The starting design was an antibody Fv set against the ribosomal protein L38E of Giardia intestinalis, with loops from both its heavy and light chains touching the target. All structures and outcomes here were predicted by computer, and none was checked by experiment.

Target sequence: MPNTITEENLMKMIADGRGKRLVVKSYSTGRLQGKVKLKLRTSKYLYTLTVPNADDAKSIVKGCKDKVEVQYVNDSE

Starting design: VH: EVQLVESGGGLVQPGGSLRLSCAASGFTFSDDGLHWVRQAPGKGLEWVGWISLELDNIDYADSVKGRFTISADTSKNTAYLQMNSLRAEDTAVYYCARGHNLFDYWGQGTLVTVSS VL: DIQMTQSPSSLSASVGDRVTITCRASQDIDEDLAWYQQKPGKAPKLLIYSATTLESGVPSRFSGSGSGTDFTLTISSLQPEDFATYYCQQYDDQPFTFGQGTKVEIK

Backbone model:
């Protein structure tokens, strides 16, 4: 339900230069507690991919951090 | 030019079924998400669900899960909303709308009335 | 589900007035908020996305502000064609949810 993109397509969009910024949002409370939402902001649409933990998020970010600006946020702020 | 045209609305009894169609033109259906959004008479907007062929993903609001089914036929560039086990609270204008997360193009809507 | 609360539910205003409508989310939604205009008998029309970005073809008298939980739509000088109902919509999480609407009426 929270996903509007697959990991494969997210990485493809980033490699193609379509992303403006990748927001990495960590959740410490609520229904997403312990999970990380990756939000790819483009010129108009937002694409989201929820991963089960910080290690999965870290792996994805490692593969794309040199191709897109990465911003870290969390839900406790 | 992007256009979305809903059809198939009408009067149906509680417990009945109805299928809505959303014919799309002016964009590649497989590249964009297609949503159903409804509006009860005199009320606000409620997201019903969506289909994304790119993501191979279909999701529904809790209020319609198990009763409504979204599908698409790419050869006709058309999406469908199959509504089963209809209830009076399903009475609304049903819009189809294009987007992944926000709705930049809307059809004109089709009215579904569920009444005995 | 993320609840969206609009204020006011309705307002009366004159042509030329500055109109401000607010929208509050029940949790932090970053800037993942859109505003729509709906006239009687018509489908909604997208005005603003990402809280502040004006959709193409929308007059510059419309503007949006806010992030997190509190958002504002402003019409700097109300025109006759702006009498409508306005909805905010969050798209941070599914189900996507709308505010209850704000009706702007002629005074």
């Amino acid at each position: 339900m929270p996903n509007t993109i697959t990991e494969e397509n997210l990485m493809k969009m980033i490699a193609d230069g379509r992303g403006k910024r990748l927001v990495v949002k960590s959740y410490s409370t609520g229904r997403l507690q312990g999970k990380v939402k990756l939000k790819l902001r483009t010129s108009k649409y937002l694409y989201t991919l929820t991963v089960p933990n910080a290690d999965d998020a870290k792996s994805i970010v490692k593969g794309c951090k040199d191709k897109v600006e990465v911003q870290y946020v969390n839900d406790s702020e | 030019e992007v256009q979305l045209v809903e059809s198939g609305g009408g009067l149906v009894q509680p417990g009945g079924s109805l299928r809505l169609s959303c014919a799309a033109s002016g964009f590649t259906f497989s590249d964009d998400g297609l949503h159903w959004v409804r509006q009860a008479p005199g009320k606000g907007l409620e997201w019903v669900g969506w289909i994304s062929l790119e993501l191979d993903n279909i999701d529904y609001a809790d209020s319609v899960k198990g009763r409504f089914t979204i599908s698409a036929d790419t050869s006709k560039n058309t999406a469908y909303l199959q509504m089963n086990s209809l209830r009076a609270e399903d009475t609304a204008v049903y819009y189809c709308a294009r987007g992944h997360n926000l709705f930049d193009y809307w059809g004109q809507g089709t009215l579904v009335t569920v009444s005995s | 589900d993320i609840q969206m609360t609009q204020s006011p539910s309705s307002l009366s205003a004159s042509v030329g007035d500055r109109v401000t409508i607010t929208c509050r989310a029940s949790q932090d939604i970053d800037e993942d908020l859109a505003w729509y205009q709906q006239k009687p008998g018509k489908a909604p029309k997208l005005l603003i996305y990402s809280a502040t970005t004006l959709e193409s073809g929308v007059p510059s008298r419309f503007s949006g502000s806010g992030s997190g939980t509190d958002f504002t739509l402003t019409i700097s000088s109300l025109q006759p064609e702006d009498f409508a109902t306005y909805y905010c919509q969050q798209y941070d999480d599914q189900p996507f949810t709308f505010g209850q609407g704000t009706k702007v009426e002629i005074k």

Numbering runs sequentially along each chain, not by an antibody scheme, and residues not marked heavy or light belong to the target. Acidic light-chain residues faced the target's K25, R31, K37, K39 and R41. Heavy CDR-H3 lay against K44, Y45, L46 and Y47, while CDR-H2 met N3, T4 and I5. Each candidate was made from, and compared with, the current lead, initially this design.

The first candidate changed heavy D to K at position 104, where the aspartate had formed a salt bridge with K44 and a hydrogen bond with Y45. The predicted effect on binding was a large impairment. No reliable pose emerged, probably because a positive charge now faced K44.

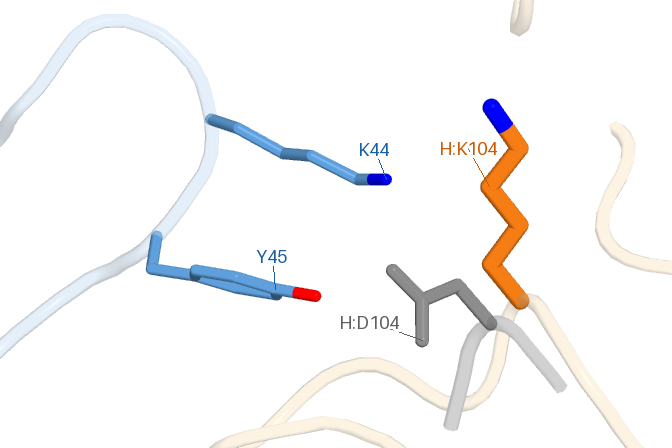
Heavy D to K at position 104 near target K44 and Y45, with the old side chain gray, the new one orange and target residues blue. These views use one predicted model apiece and draw its polar contacts as dashes; only those that persist from model to model count as bonds in the text.

Next came light D to Q at position 93, whose aspartate had paired with R31 and K37. The predicted call was sharply reduced binding. Glutamine touched M1 and hydrogen-bonded to R31, but the salt bridges were gone, suggesting that polarity could not substitute for charge here.

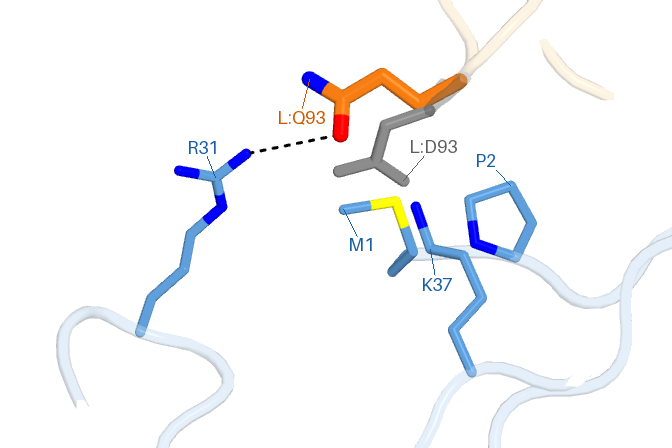
Light D to Q at position 93, with target M1, P2, R31 and K37.

Another candidate combined light D to E at position 32 with light Y to W at position 91. Both original residues had rested on L46, and the aspartate had also bridged K39 and R41. Against the current lead, the pair lowered predicted affinity. Both replacements kept those contacts, but light E31 lost its salt bridge with R21 and heavy D104 its hydrogen bond with Y45. The bulkier tryptophan may have shifted the fit.

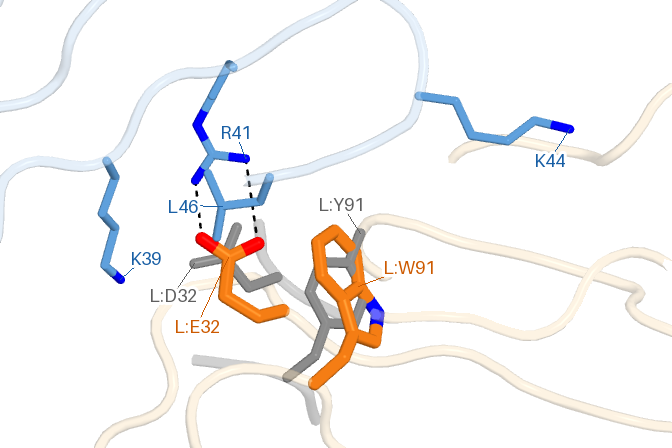
Light D to E at position 32 and Y to W at position 91, with target K39, R41, K44 and L46.

Light D to E at position 32 was then joined by heavy G to M at position 99 and light Q to S at position 94. The glycine had only grazed Y45, and the glutamine M1, T4 and R31. The model estimated greatly diminished binding and settled on no dependable pose. Crowding where the glycine had been was one possibility, though no mutation was isolated.

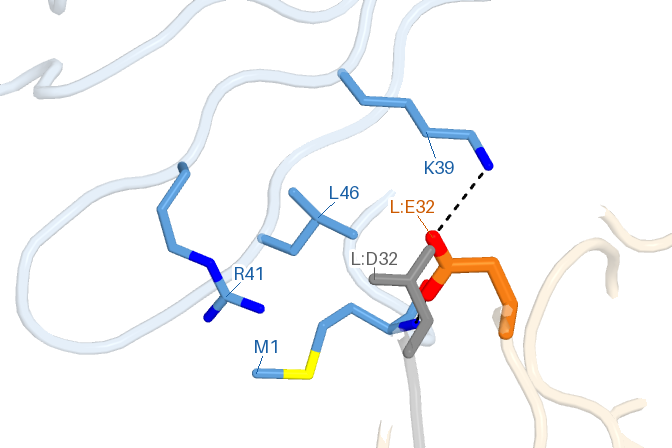
Light D to E at position 32, with target M1, K39, R41 and L46.

Heavy G to Y at position 99 altered that same glycine beside Y45 on its own. According to the prediction, it made the binder far worse at holding the target. Again the pose was uncertain. With both methionine and tyrosine faring badly, the loop seemed to need glycine's small size or backbone flexibility.

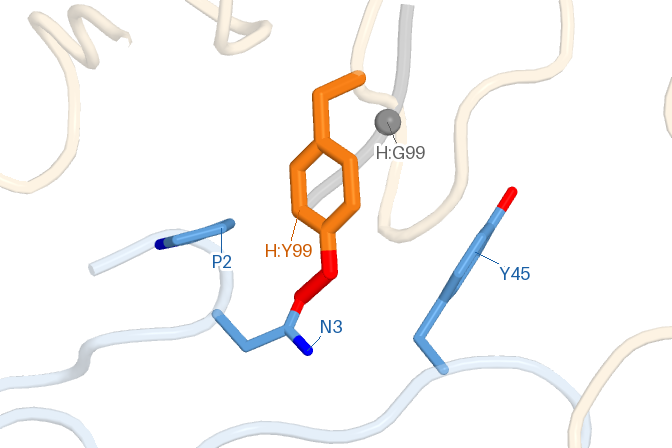
Heavy G to Y at position 99, with target P2, N3 and Y45.

The next candidate carried light S to A at position 50 and light D to Y at position 92. The serine had brushed K44, while the aspartate had bridged K37 and K39. The predicted annotation was strongly affinity-reducing. No convincing pose formed. Losing an acid between lysines was the likelier cause, although the mutations were not separated.

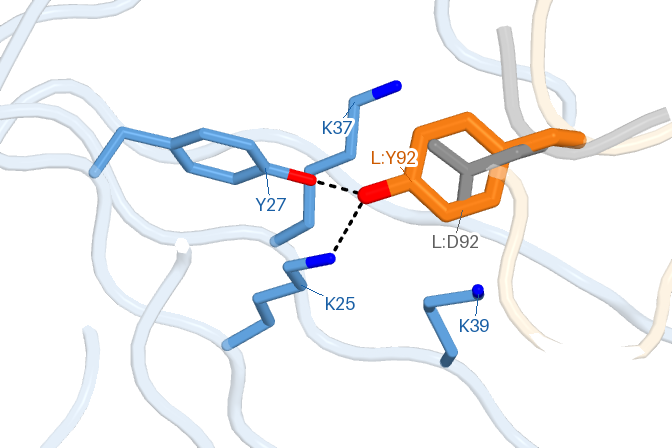
Light D to Y at position 92, with target K25, Y27, K37 and K39.

Heavy F to L at position 29, a site without lasting target contact, was paired with light D to E at position 32, the partner of K39 and R41. The prediction was a probable wash. Leucine stayed clear of the target, and glutamate reproduced the aspartate's contacts.

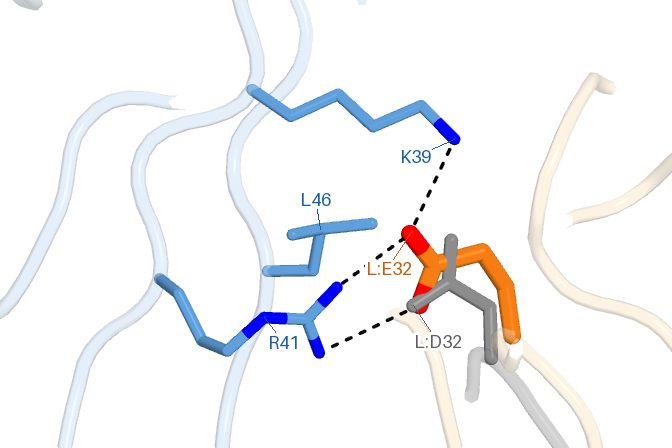
Light D to E at position 32, with target K39, R41 and L46.

Light D to E at position 32 was also tried alone. The predicted call was essentially unchanged binding. The longer acid still reached K39 and R41 and lay on L46, so either length appeared acceptable. This also made the tryptophan at light 91 the main suspect in its earlier pairing.

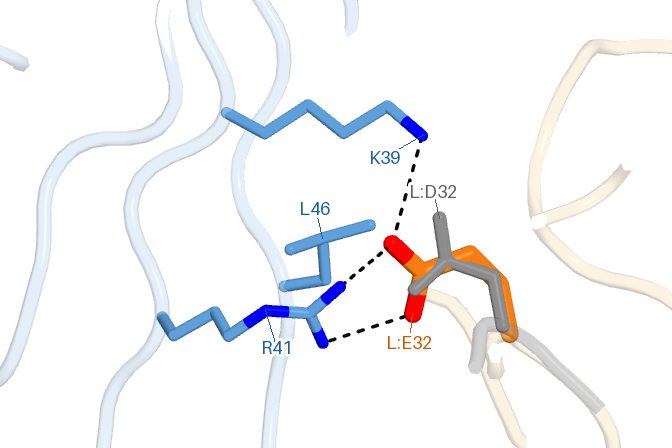
The lone light D to E mutation at position 32, beside target K39, R41 and L46.

Heavy N to L at position 57 replaced a residue that had hydrogen-bonded to the backbone of N3. Relative to the current lead, it raised predicted affinity, and this candidate took over. Leucine packed against T4 and I5, while heavy L55 gained contact with N9 and heavy H100 hydrogen-bonded to T4. Nonpolar packing apparently served this patch better than the hydrogen bond had.

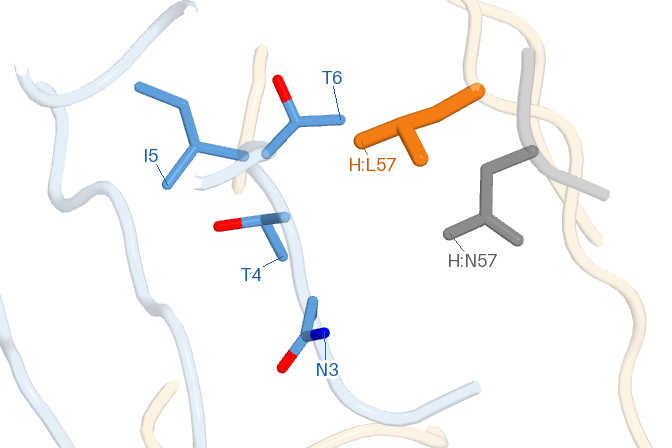
Heavy N to L at position 57, with target N3, T4, I5 and T6.

The following candidate made heavy L to K at position 57, heavy D to Y at position 59 and light D to Y at position 93. The old residues had respectively packed on T4 and I5, skimmed M1 and N3, and bridged R31 and K37. The model estimated diminished binding. Heavy Y59 reached P2 and N3, and light Y93 lay on R31 and L32, but heavy K57 had no stable contact. The new packing probably could not repay the lost leucine contacts and salt bridges.

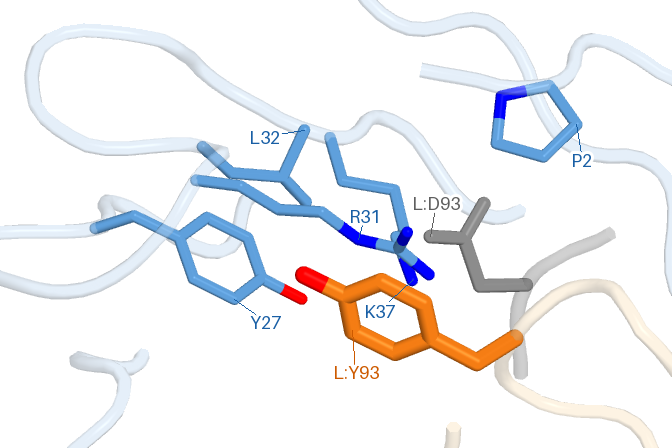
Light D to Y at position 93, with target P2, Y27, R31, L32 and K37.

Heavy L to F at position 102, which had rested on Y45, came with light D to E at position 93, the partner of R31 and K37. According to the prediction, the binder became better at holding the target, and both mutations entered the current lead. Phenylalanine covered K44 as well as Y45, while glutamate kept the salt bridges and reached M1. Either could have helped by adding contact without giving up charge.

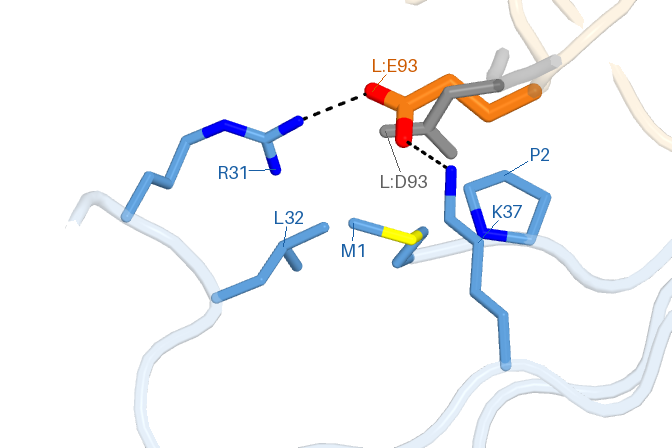
Light D to E at position 93, with target M1, P2, R31, L32 and K37.

Then came heavy F to K at position 102, light S to G at position 50 and light F to M at position 96. Heavy F102 had covered K44 and Y45, and the others had barely reached K44 and T4, respectively. The predicted annotation was heavily affinity-reducing. Lysine hydrogen-bonded to the K44 backbone, but the ring's packing vanished, as did the salt bridge from heavy D104. Those losses plausibly mattered more than the peripheral light-chain changes.

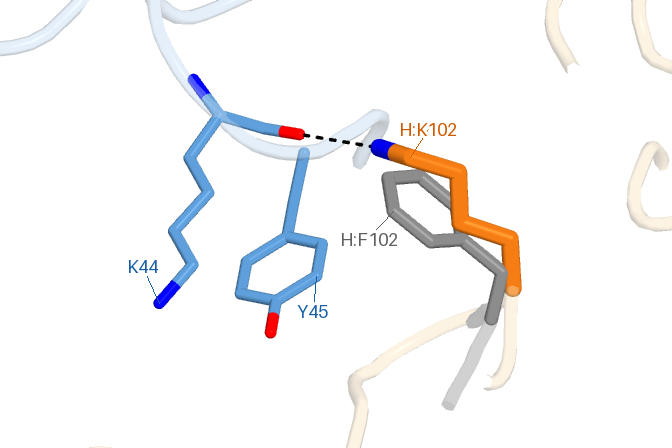
Heavy F to K at position 102, with target K44 and Y45.

Light D to E at position 32, still facing K39, R41 and L46, was retried alone on the current lead. The computed outcome was a probable wash. Charge and contacts were again preserved, and the mutation was not kept.

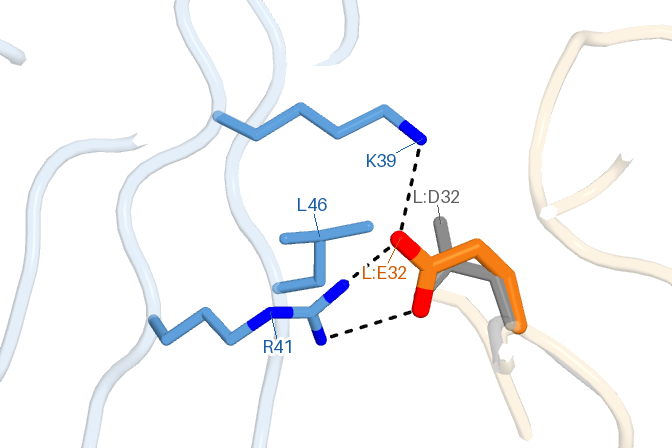
Light D to E at position 32, next to target K39, R41 and L46.

That mutation returned alongside heavy F to I at position 29, away from the target, and light Q to L at position 94, which by now packed on P2 and T4. The predicted call was enhanced binding, and all three were carried forward. Each kept the same partners, or lack of them, so the contacts did not explain the gain. Since the glutamate alone had been neutral, a greasier leucine on P2 and T4 was a reasonable guess, but heavy I29 could have acted indirectly.

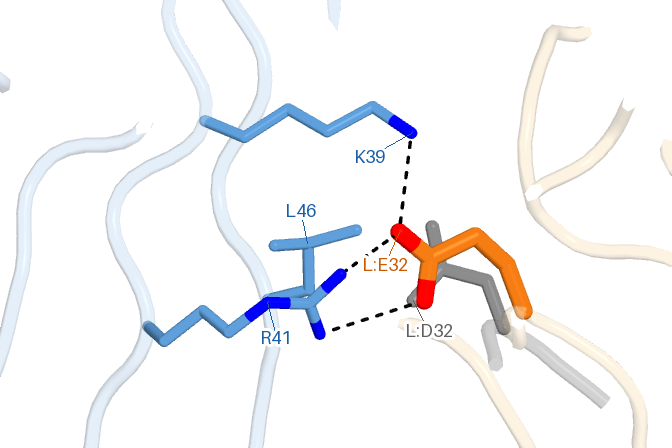
Light D to E at position 32, shown with target K39, R41 and L46.

Heavy F to D at position 102 altered the residue on K44 and Y45, while light Q to E at position 27 altered one at the fringe of R31 and L32. Against the current lead, predicted affinity fell steeply. Light E27 gained a salt bridge with R31, but heavy D102 made no lasting contact and heavy D104 lost K44. Both charges had now fared badly at heavy 102, in combinations, suggesting a need for hydrophobic bulk.

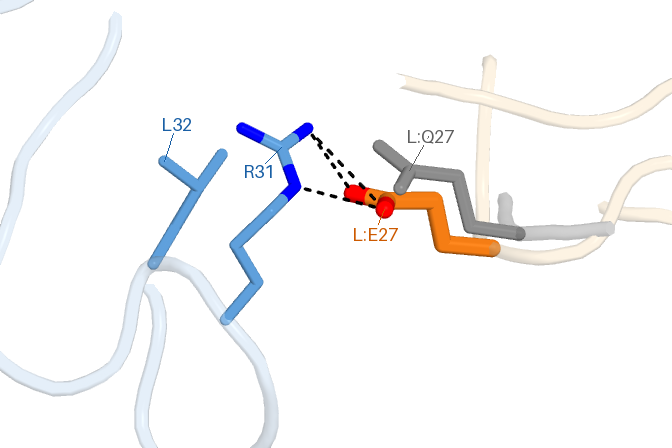
Light Q to E at position 27, with target R31 and L32.

Light D to F at position 28 was combined with light D to E at position 30. Both aspartates had paired with K25, the latter also with K39. The model estimated diminished binding. Glutamate kept its salt bridges, whereas phenylalanine packed on E77 and held K25 only through its own backbone. The missing charge was the likely cost.

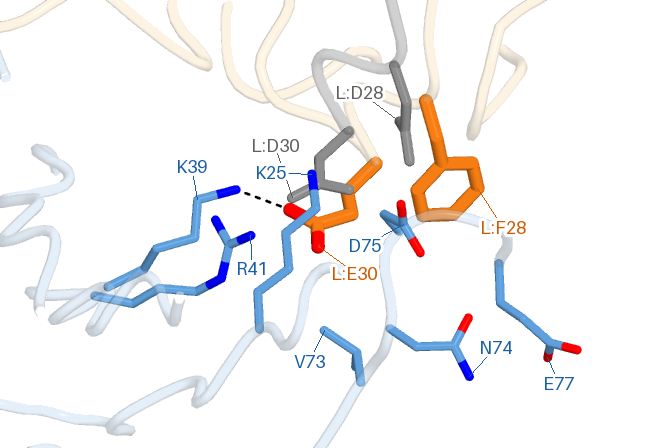
Light D to F at position 28 and D to E at position 30, with target K25, K39, R41, V73, N74, D75 and E77.

The best design overall carried heavy I29, L57 and F102 with light E32, E93 and L94. It was predicted to bind far better than the start, with a confidently modelled interface.

Final design: VH: EVQLVESGGGLVQPGGSLRLSCAASGFTISDDGLHWVRQAPGKGLEWVGWISLELDLIDYADSVKGRFTISADTSKNTAYLQMNSLRAEDTAVYYCARGHNFFDYWGQGTLVTVSS VL: DIQMTQSPSSLSASVGDRVTITCRASQDIDEELAWYQQKPGKAPKLLIYSATTLESGVPSRFSGSGSGTDFTLTISSLQPEDFATYYCQQYDELPFTFGQGTKVEIK

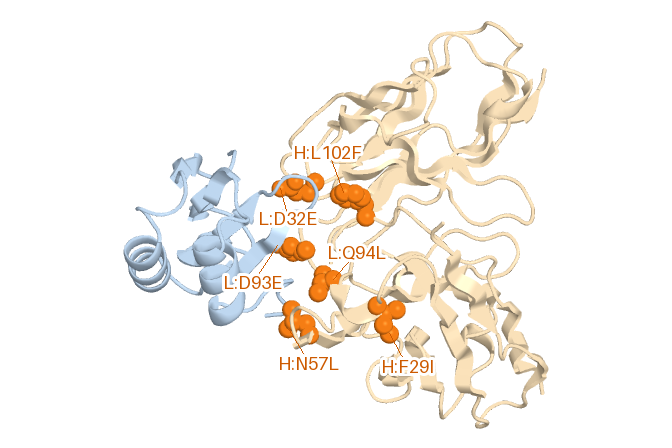
The final complex, with the target pale blue, the binder pale orange and side chains that differ from the start as orange spheres.

The predictions favored acids at light 28, 30, 31, 32, 92 and 93 against the basic face formed by K25, R31, K37, K39 and R41, and at heavy 104 against K44. Aspartate and glutamate both served at light 32 and 93. They also favored nonpolar side chains at heavy 57 on T4 and I5, at heavy 102 on K44 and Y45, and more tentatively at light 94 on P2 and T4. Heavy H100 and N101, never varied, held the L46 backbone. The changes to avoid, by these predictions, were neutralizing or reversing the interface acids, placing charge at heavy 57 or 102, and adding bulk at heavy 99 or, probably, light 91.